The target is a bacterial transcriptional regulator.

Target sequence: MANEICPVRDVIARISDKWSILSIYALGAYGKLRFSELIHKIDGISHRMLTVTLRNLEGDGYIKRTVYAEVPPRVDYELTELGRSLMQELSGIIGWAEKNGKEILAFRNKK

Starting antibody Fv, with VH and VL each numbered sequentially: VH: EVKLVESGGGLVKPGGSLKLSCTASGIKLSSYVMSWVRQIPEKRLEWVASIKFTGSTYYPDSVKGRFTISRDNVRNILYLQMSSLRSEDTALYYCARTGNDSYWGQGTLVTVSS VL: DIVMTQAAFSNPVTLGTSASISCRSTKSIDDSNGFNNLYWYLQKPGQSPQLLIYQLSNLASGVPDRFSSSGSGTDFTLRISRVEAEDVGVYYCAQIDEFSATFGGGTKLEIK

This is the structural model for those sequences.
């Protein structure tokens, strides 16, 4: 067990970045969103960074990309069942950070 | 299929308390921002409480301090604890998801009357 | 605080013609990027509200394309082309953010 490549470490590594967490959170909070709506909901993310983030999340099965035949084509993103279960686990950590953030910052600022 | 079923409504005197329940199937409530929305007998809709995935709760000033939204993640039940009830709180209370993937129950009636 | 205002009744329309329902907010509901959190709901008699339009102009799942919505800032319009008998009900506009909502008073669609 300890010496094998653990799927746990790989799964955690691919979702541990700020943009993945914020993308999952936005889709959880608002429901399905277009790319431009996600850019708007995620402060500071670039078009390139969101493109990479959504591709990785889709590749791991956390989000579903749906293309509609319109002019111009509409593309919607939404959480899968797996994505929603991940979002719930992440929300526990986010809630913990909200609760403890002032204390953590106070320790950090004790130089 | 998503189904939300509210219960616990009834007649209560002013100043009284009542706890509403919303039993959900087809979704896991802890994965959504969930809300209570009431409909006043004259068909006006009013949001009265929300709970986020993190457990954080939000209320309009009209009910703040009197209403408490909560969630039992194991039983998949959303609650609204109402206290210090007033005649103005008389309404049909919906358990709802109001975002881009909208779901609503059928409502439970709360009547506040002497 | 934002107030959403609607007339209680639409102008009566003949089946198969178009109808328009107006909604006005007391403050702009466009965000800093011009993105709009306007929603439209239909409540048919004896039913719960159902979502028609989200974020100004996007049709909800299963809503026919004869429904459309437009507007900006404080003034918004829902348009129904080719009104059908099944469209009877009360139409609500709403401003909805991550965790709160403000609804208009509703507009009852009248058919001649």
């Amino acid at each position: 067990m300890a010496n094998e490549i653990c799927p746990v470490r790989d799964v955690i590594a691919r979702i541990s970045d700020k943009w993945s967490i914020l993308s999952i959170y936005a889709l959880g909070a608002y429901g399905k969103l277009r790319f431009s709506e996600l850019i708007h909901k995620i402060d500071g993310i670039s078009h390139r960074m969101l493109t990479v983030t959504l591709r990785n999340l889709e590749g791991d099965g956390y989000i579903k990309r749906t293309v509609y035949a319109e002019v111009p084509p509409r593309v919607d993103y939404e959480l899968t069942e797996l994505g929603r279960s991940l979002m719930q686990e992440l929300s526990g950590i986010i809630g913990w950070a909200e609760k403890n953030g002032k204390e953590i910052l106070a320790f950090r600022n004790k130089k | 299929e998503v189904k939300l079923v509210e219960s616990g409504g009834g007649l209560v005197k002013p100043g009284g308390s009542l706890k509403l329940s919303c039993t959900a199937s087809g979704i896991k409530l802890s994965s959504y921002v969930m809300s209570w929305v009431r409909q006043i007998p004259e068909k006006r809709l009013e949001w009265v409480a929300s709970i986020k995935f993190t457990g954080s709760t939000y209320y309009p000033d009209s009910v703040k301090g009197r209403f408490t939204i909560s969630r039992d993640n194991v039983r998949n039940i959303l609650y609204l604890q109402m206290s210090s009830l007033r005649s103005e709180d008389t309404a049909l209370y919906y358990c709802a998801r109001t975002g881009n993937d909208s779901y609503w129950g059928q409502g439970t009636l709360v009547t506040v009357s002497s | 605080d934002i107030v959403m205002t609607q007339a209680a009744f639409s102008n009566p329309v003949t089946l198969g013609t178009s109808a328009s329902i107006s909604c006005r907010s007391t403050k702009s509901i466009d965000d800093s990027n011009g993105f709009n959190n306007l929603y439209w709901y239909l409540q048919k008699p004896g039913q719960s509200p159902q979502l028609l339009i989200y974020q100004l102009s996007n049709l909800a799942s299963g809503v026919p394309d004869r429904f459309s919505s437009s507007g900006s800032g404080t003034d918004f319009t829902l348009r129904i082309s080719r009104v059908e008998a099944e469209d009877v009900g009360v139409y609500y506009c709403a401003q909805i953010d991550e965790f709160s909502a403000t609804f208009g008073g509703g507009t009852k669609l009248e058919i001649k």

All structures and binding changes here are computational predictions, not measurements.

## Candidate 1: VH 99

True or false: VH G99→L is predicted to strengthen binding to the target. The glycine, in CDR-H3, only grazes target Y30.

Prediction: True, binding improves, and this candidate becomes the incumbent. The leucine packs against target Y30, and VL F35 gains contact with target Y30 and K41. A hydrophobic side chain probably helps by covering an aromatic ring that glycine leaves exposed.

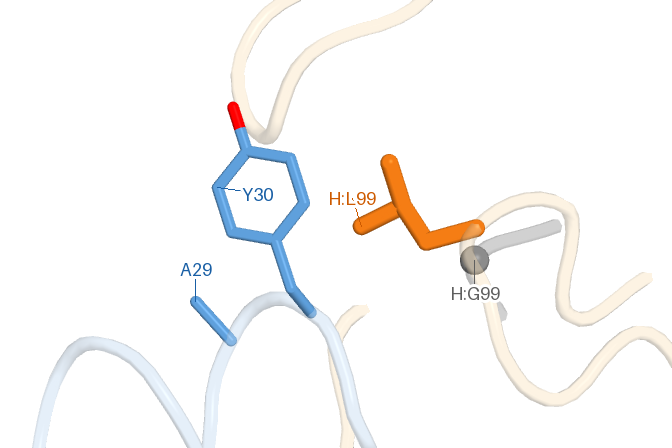
VH G99→L beside target A29 and Y30, with the old residue in gray, the new side chain in orange and the target in blue. These views use one predicted model apiece and draw its polar contacts as dashes; only those that persist from model to model count as bonds in the text.

## Candidate 2: VH 98

True or false: VH T98→L would cost the binder some of its predicted binding. This CDR-H3 threonine has no stable contact with the target.

Prediction: False; it gains a great deal, and the mutation is kept. The leucine makes no stable target contact either. VL E98 forms a hydrogen bond to target Y25, but the starting design has that bond too, so the contacts do not explain the gain. Leucine may support the loop's shape from within the antibody.

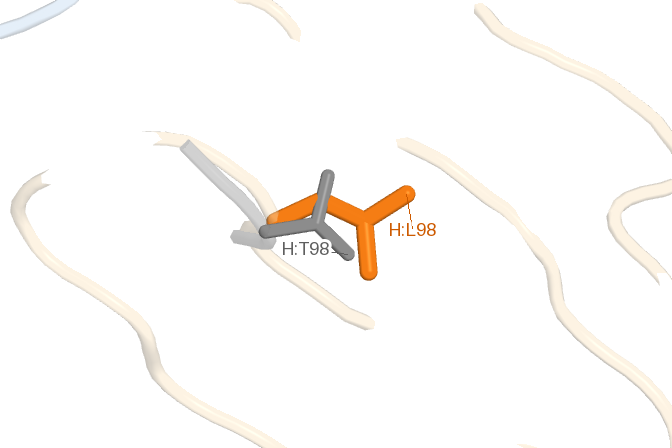
VH T98→L, with no target residue near enough to be drawn.

## Candidate 3: VH 31

Does VH S31→Q show enhanced predicted affinity over the incumbent? The CDR-H1 serine packs against target R84 and Q88, hydrogen bonding to R84 through the backbone and also to Q88.

Prediction: No, affinity is comparable, and the incumbent stays. Glutamine repeats the serine's contacts. Target R84 gains a salt bridge with VH D101 but also lies close to the like charge of VH R97. Either neutral polar side chain seems to serve here.

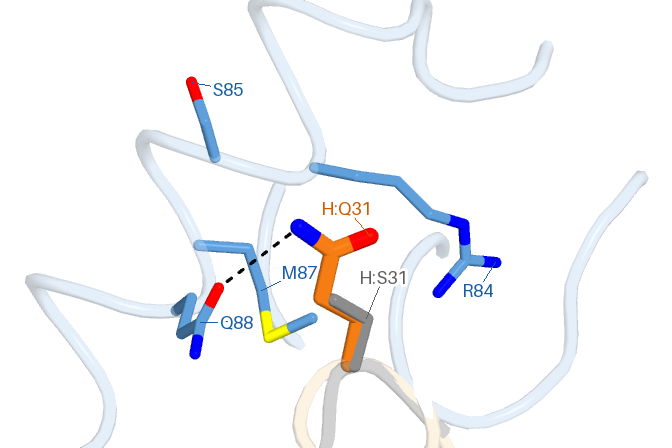
VH S31→Q with target R84, S85, M87 and Q88.

## Candidate 4: VH 28 and 32, VL 54

True or false: VH K28→A + VH Y32→K + VL Y54→F strengthens modelled binding. In CDR-H1, VH K28 rests against target Q88 and VH Y32 against target R84. The framework residue VL Y54 brushes target K32, R74 and D76.

Prediction: False; binding gets weaker, and the set is dropped. The alanine loses Q88, the lysine places a positive charge beside R84, and the phenylalanine only skims K32. Charge repulsion and lost packing are both plausible causes, but no mutation is tested alone.

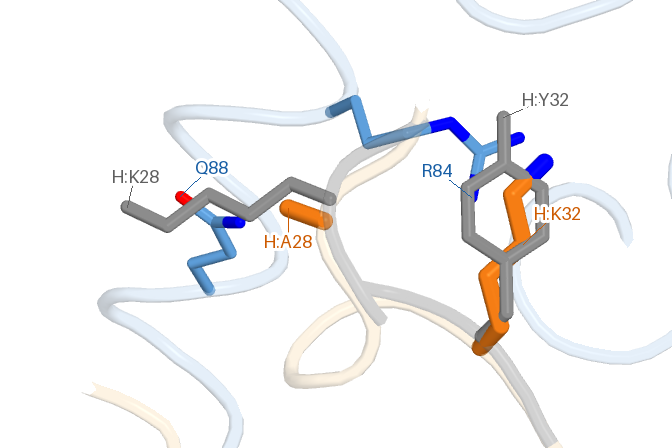
VH Y32→K + VH K28→A with target R84 and Q88.

## Candidate 5: VL 35, 37 and 57

True or false: VL F35→Y + VL N37→G + VL S57→N would cost the binder some modelled binding. In CDR-L1, VL F35 lies against target Y30, L33, E37, H40 and K41, while VL N37 grazes target Y30. VL S57, in CDR-L2, is in faint contact with target R34.

Prediction: True, much binding is lost, and the incumbent stands. The tyrosine retains only Y30 and K41, the glycine has no stable contact, and VL N33 loses its hydrogen bond to the target H40 backbone. The new asparagine does hydrogen bond to R34. The tyrosine's hydroxyl may fit poorly where phenylalanine sits snugly, though the glycine could also loosen the loop.

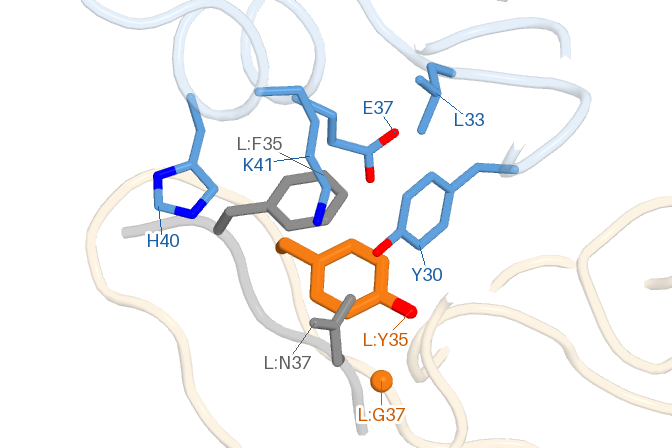
VL F35→Y + VL N37→G with target Y30, L33, E37, H40 and K41.

## Candidate 6: VH 33

Is VH V33→I expected to show higher affinity than the incumbent? This CDR-H1 valine packs against target A29.

Prediction: No, the two are comparable, so valine stays. Isoleucine meets the same alanine. Nearby, a little packing is gained and the salt bridge from VH K52 to target E98 is lost. The extra carbon appears to be tolerated without finding a new partner.

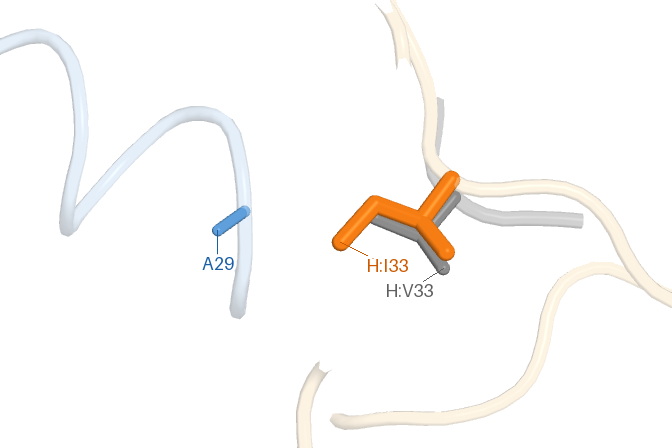
VH V33→I with target A29.

## Candidate 7: VH 53

True or false: VH F53→M strengthens computed binding. The CDR-H2 phenylalanine sits against target Y25, G28, A29 and M87, a largely nonpolar patch between helices.

Prediction: True, binding improves, giving a new incumbent. Methionine covers the same residues and adds a backbone hydrogen bond to target S91. VH T54 now reaches target Y25, while VH K52 loses its hydrogen bond to that tyrosine. A flexible hydrophobic chain may settle into the patch more easily than a rigid ring.

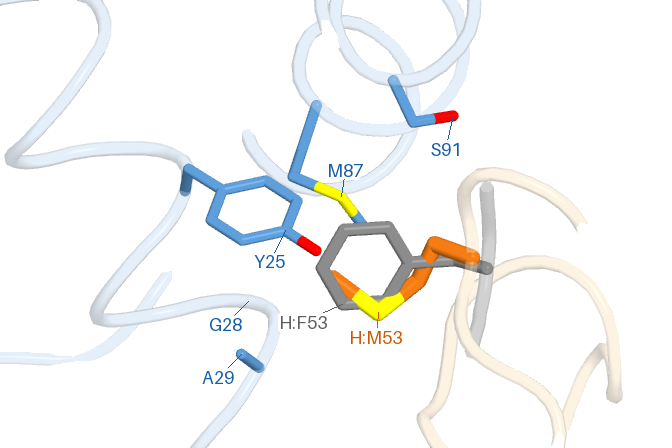
VH F53→M with target Y25, G28, A29, M87 and S91.

## Candidate 8: VH 30, 54 and 101

True or false: VH S30→Y + VH T54→V + VH D101→Y is expected to cost some binding. VH S30, in CDR-H1, hydrogen bonds to target Q88. VH T54, in CDR-H2, packs against target Y25, S91, I94, G95 and E98 and hydrogen bonds to the last. VH D101, in CDR-H3, lightly touches target Y30, G31 and R84.

Prediction: True, binding falls sharply, and none of these is kept. The tyrosine at VH 30 packs on Q88 without the hydrogen bond, the valine loses G95 and E98, and the tyrosine at VH 101 lies against target G31 and K32. The salt bridge from VH K52 to target E98 also disappears. Trading polar bonds for packing seems a poor exchange, although the blame cannot be divided.

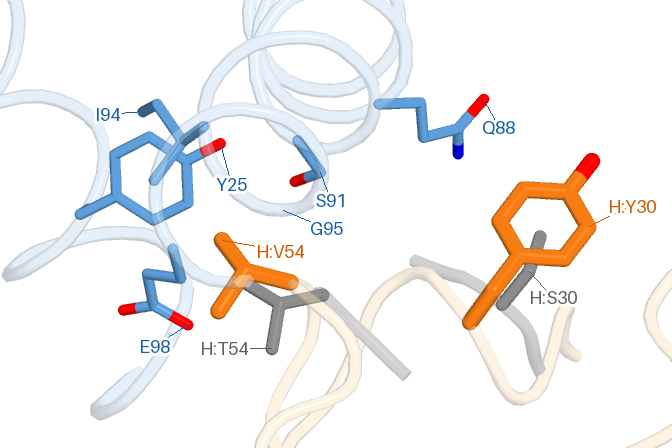
VH T54→V + VH S30→Y with target Y25, Q88, S91, I94, G95 and E98.

## Candidate 9: VH 99

Does VH L99→E enhance predicted affinity over the incumbent? The leucine packs against target Y30.

Prediction: No, affinity is greatly diminished, and leucine stays. Glutamate still lies against Y30, but VH S31, K52 and M53 lose polar contacts with target Q88, E98 and S91, respectively. A carboxylate is probably costly to shield from water beside this ring. Since leucine also beats glycine, the position seems to need hydrophobic bulk.

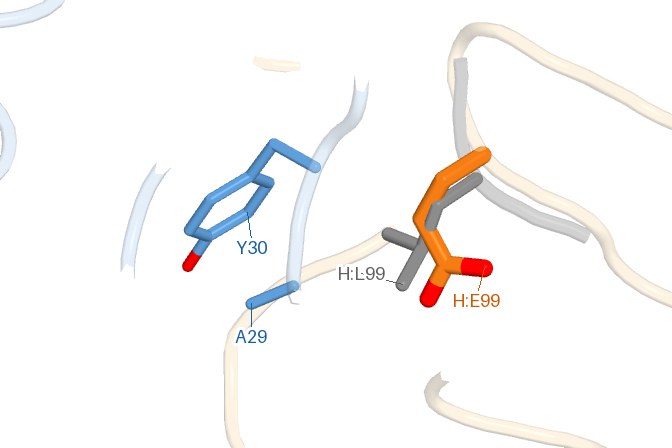
VH L99→E with target A29 and Y30.

## Candidate 10: VH 52

True or false: VH K52→I is predicted to tighten binding. The CDR-H2 lysine forms a salt bridge with target E98.

Prediction: False; binding is essentially unchanged, and the incumbent remains. Isoleucine gives up the bridge and only brushes target Y25. The bridge may be worth little, as is common when charged partners can interact with water instead.

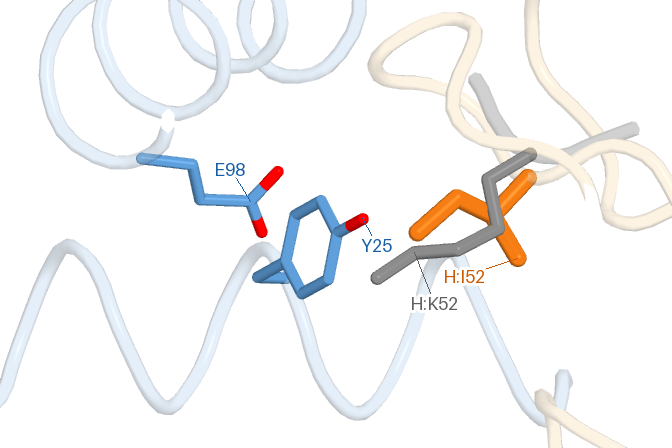
VH K52→I with target Y25 and E98.

## Candidate 11: VH 53

True or false: VH M53→K would give up some computed binding. The methionine covers target Y25, G28, A29 and M87, with a backbone hydrogen bond to target S91.

Prediction: True, the loss is large, and methionine is retained. The variant cannot be placed reliably on the target, so its contacts are unknown. A patch that accepts both phenylalanine and methionine likely resists burying a charge.

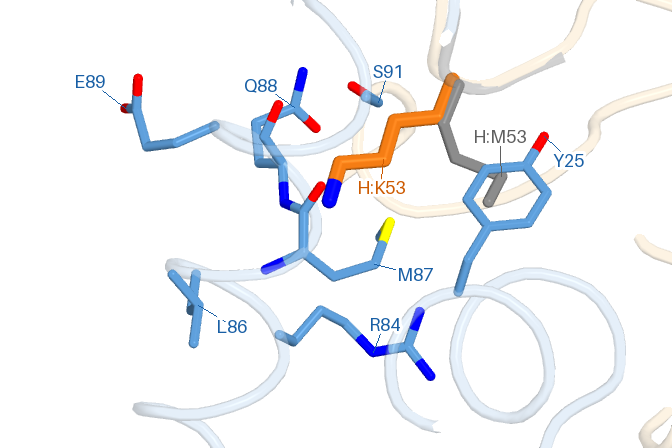
VH M53→K, overlaid on the earlier design's pose, with target Y25, R84, M87, Q88 and S91 among the residues shown.

## Candidate 12: VH 100

Does VH N100→D show greater modelled affinity than the incumbent? This CDR-H3 asparagine hydrogen bonds to the backbone of target Y30 and K32, pairs its own backbone with that of Y30, and packs against Y30 and G31.

Prediction: No, affinity is diminished, and the mutation is dropped. Aspartate keeps G31 and the bond to K32 but loses Y30. VH R97 also loses its bonds to the backbone of target A29 and Y30. Asparagine's side chain can donate hydrogen bonds to backbone carbonyls and aspartate's cannot, which probably unsettles this network.

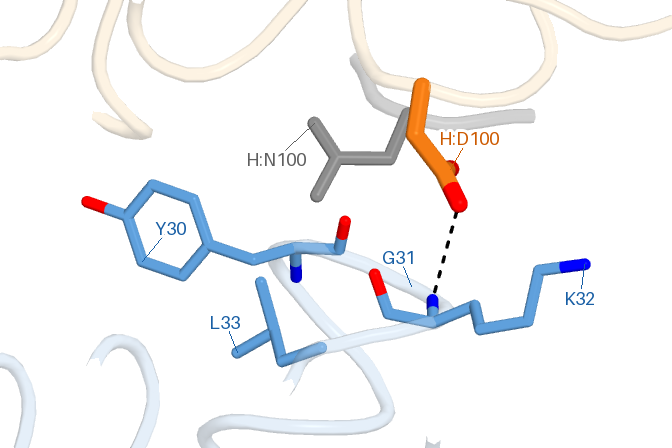
VH N100→D with target Y30, G31, K32 and L33.

## Candidate 13: VH 97

True or false: VH R97→H strengthens predicted binding. The CDR-H3 arginine hydrogen bonds to the backbone of target A29 and Y30.

Prediction: False; binding gets much weaker, so arginine stays. Histidine merely grazes A29, and contacts elsewhere fall away, including that between VL F35 and target Y30. Arginine's length and positive charge likely suit the carbonyls exposed at this helix end, which histidine seems too short to reach.

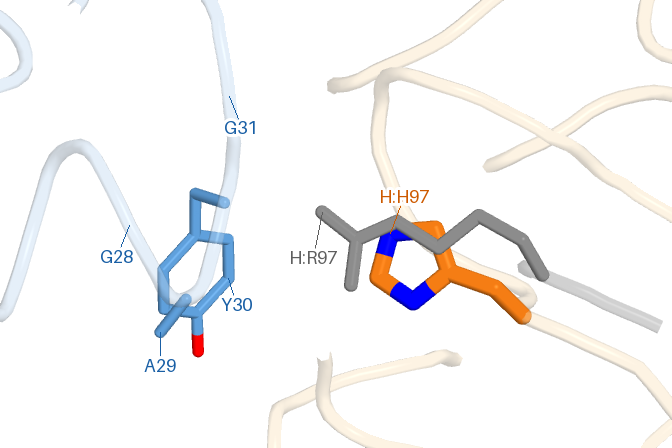
VH R97→H with target G28, A29, Y30 and G31.

## Candidate 14: VH 31 and 52, VL 37

True or false: VH S31→Q + VH K52→R + VL N37→Y would cost the binder some predicted binding. VH S31 hydrogen bonds to target R84 and Q88, VH K52 pairs with target E98, and VL N37 just reaches target Y30.

Prediction: False; it gains binding, and the whole set passes into the new incumbent. The glutamine adds packing against Q88. The arginine keeps the salt bridge and hydrogen bonds to target Y25, although VH T54 and S56 lose their hydrogen bonds to target E98. The tyrosine packs against Y30 and hydrogen bonds to target K41. VH S31→Q alone is neutral in an earlier background, which hints that the gain comes from the arginine, the tyrosine or the combination.

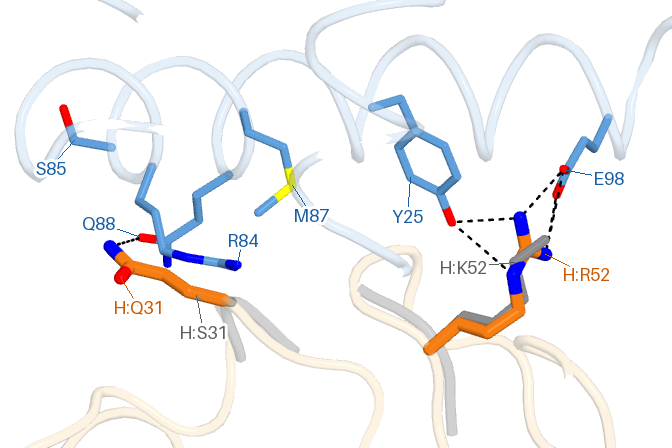
VH S31→Q + VH K52→R with target Y25, R84, S85, M87, Q88 and E98.

## Candidate 15: VH 56, VL 35 and 58

Is VH S56→Y + VL F35→K + VL N58→Y expected to enhance affinity over the incumbent? VH S56, in CDR-H2, skims target E98. VL F35 spans target Y30, L33, E37, H40 and K41, and VL N58, in CDR-L2, hydrogen bonds to target R34 and E37.

Prediction: No, affinity is much diminished, and the incumbent holds. The tyrosine at VH 56 packs against target G95 and bonds to its backbone. The lysine, however, keeps only H40, and the tyrosine at VL 58 replaces hydrogen bonds with packing. As in candidate 5, a large drop accompanies the loss of VL F35's broad contact, though neither candidate isolates it.

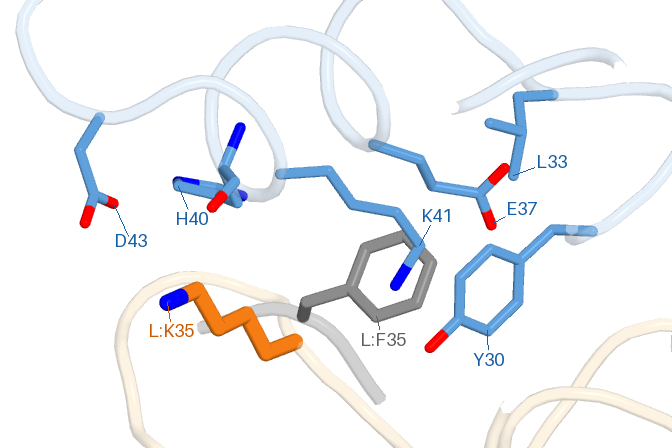
VL F35→K with target Y30, L33, E37, H40, K41 and D43.

## What the predictions favor

The best design is candidate 14, which carries VH S31→Q + VH K52→R + VH F53→M + VH T98→L + VH G99→L + VL N37→Y. It is predicted to bind far better than the start, with a confidently modelled interface.

Final sequence: VH: EVKLVESGGGLVKPGGSLKLSCTASGIKLSQYVMSWVRQIPEKRLEWVASIRMTGSTYYPDSVKGRFTISRDNVRNILYLQMSSLRSEDTALYYCARLLNDSYWGQGTLVTVSS VL: DIVMTQAAFSNPVTLGTSASISCRSTKSIDDSNGFNYLYWYLQKPGQSPQLLIYQLSNLASGVPDRFSSSGSGTDFTLRISRVEAEDVGVYYCAQIDEFSATFGGGTKLEIK

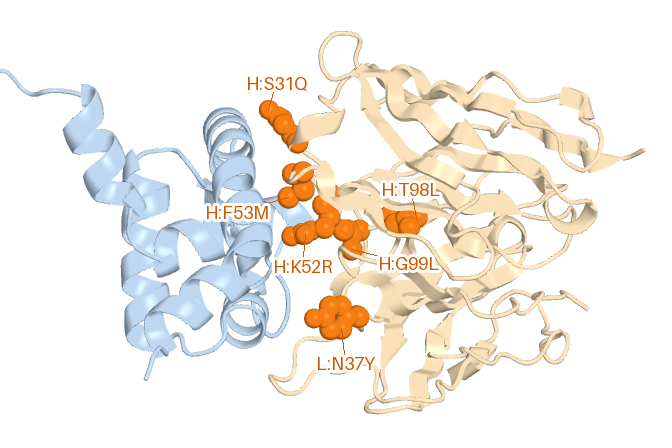
The final complex, with the target in pale blue, the binder in pale orange and the side chains that differ from the start as orange spheres.

The predictions favor hydrophobic cover at two sites. The patch around target Y25, A29 and M87 takes a flexible methionine at VH 53. Target Y30 takes leucine at VH 99, with the rings of VL F35 and VL Y37 alongside, though the evidence for those rings comes only from combined mutations. Leucine is also strongly favored at VH 98, despite making no stable target contact.

The target backbone from A29 to K32 calls for hydrogen bond donors, supplied by arginine at VH 97 and asparagine at VH 100. Around this core, the best design keeps VH S30 bonded to target Q88, VH Y32 and D101 beside target R84, VH T54 against the target helix bearing S91, and VL N58 bonded to target R34 and E37. There is more latitude at VH 31, 33 and 52.

The changes to avoid are lysine at VH 53, glutamate at VH 99, histidine at VH 97 and aspartate at VH 100. More tentatively, the predictions argue against replacing VL F35, adding positive charge beside target R84, or giving up polar bonds at the rim for packing alone.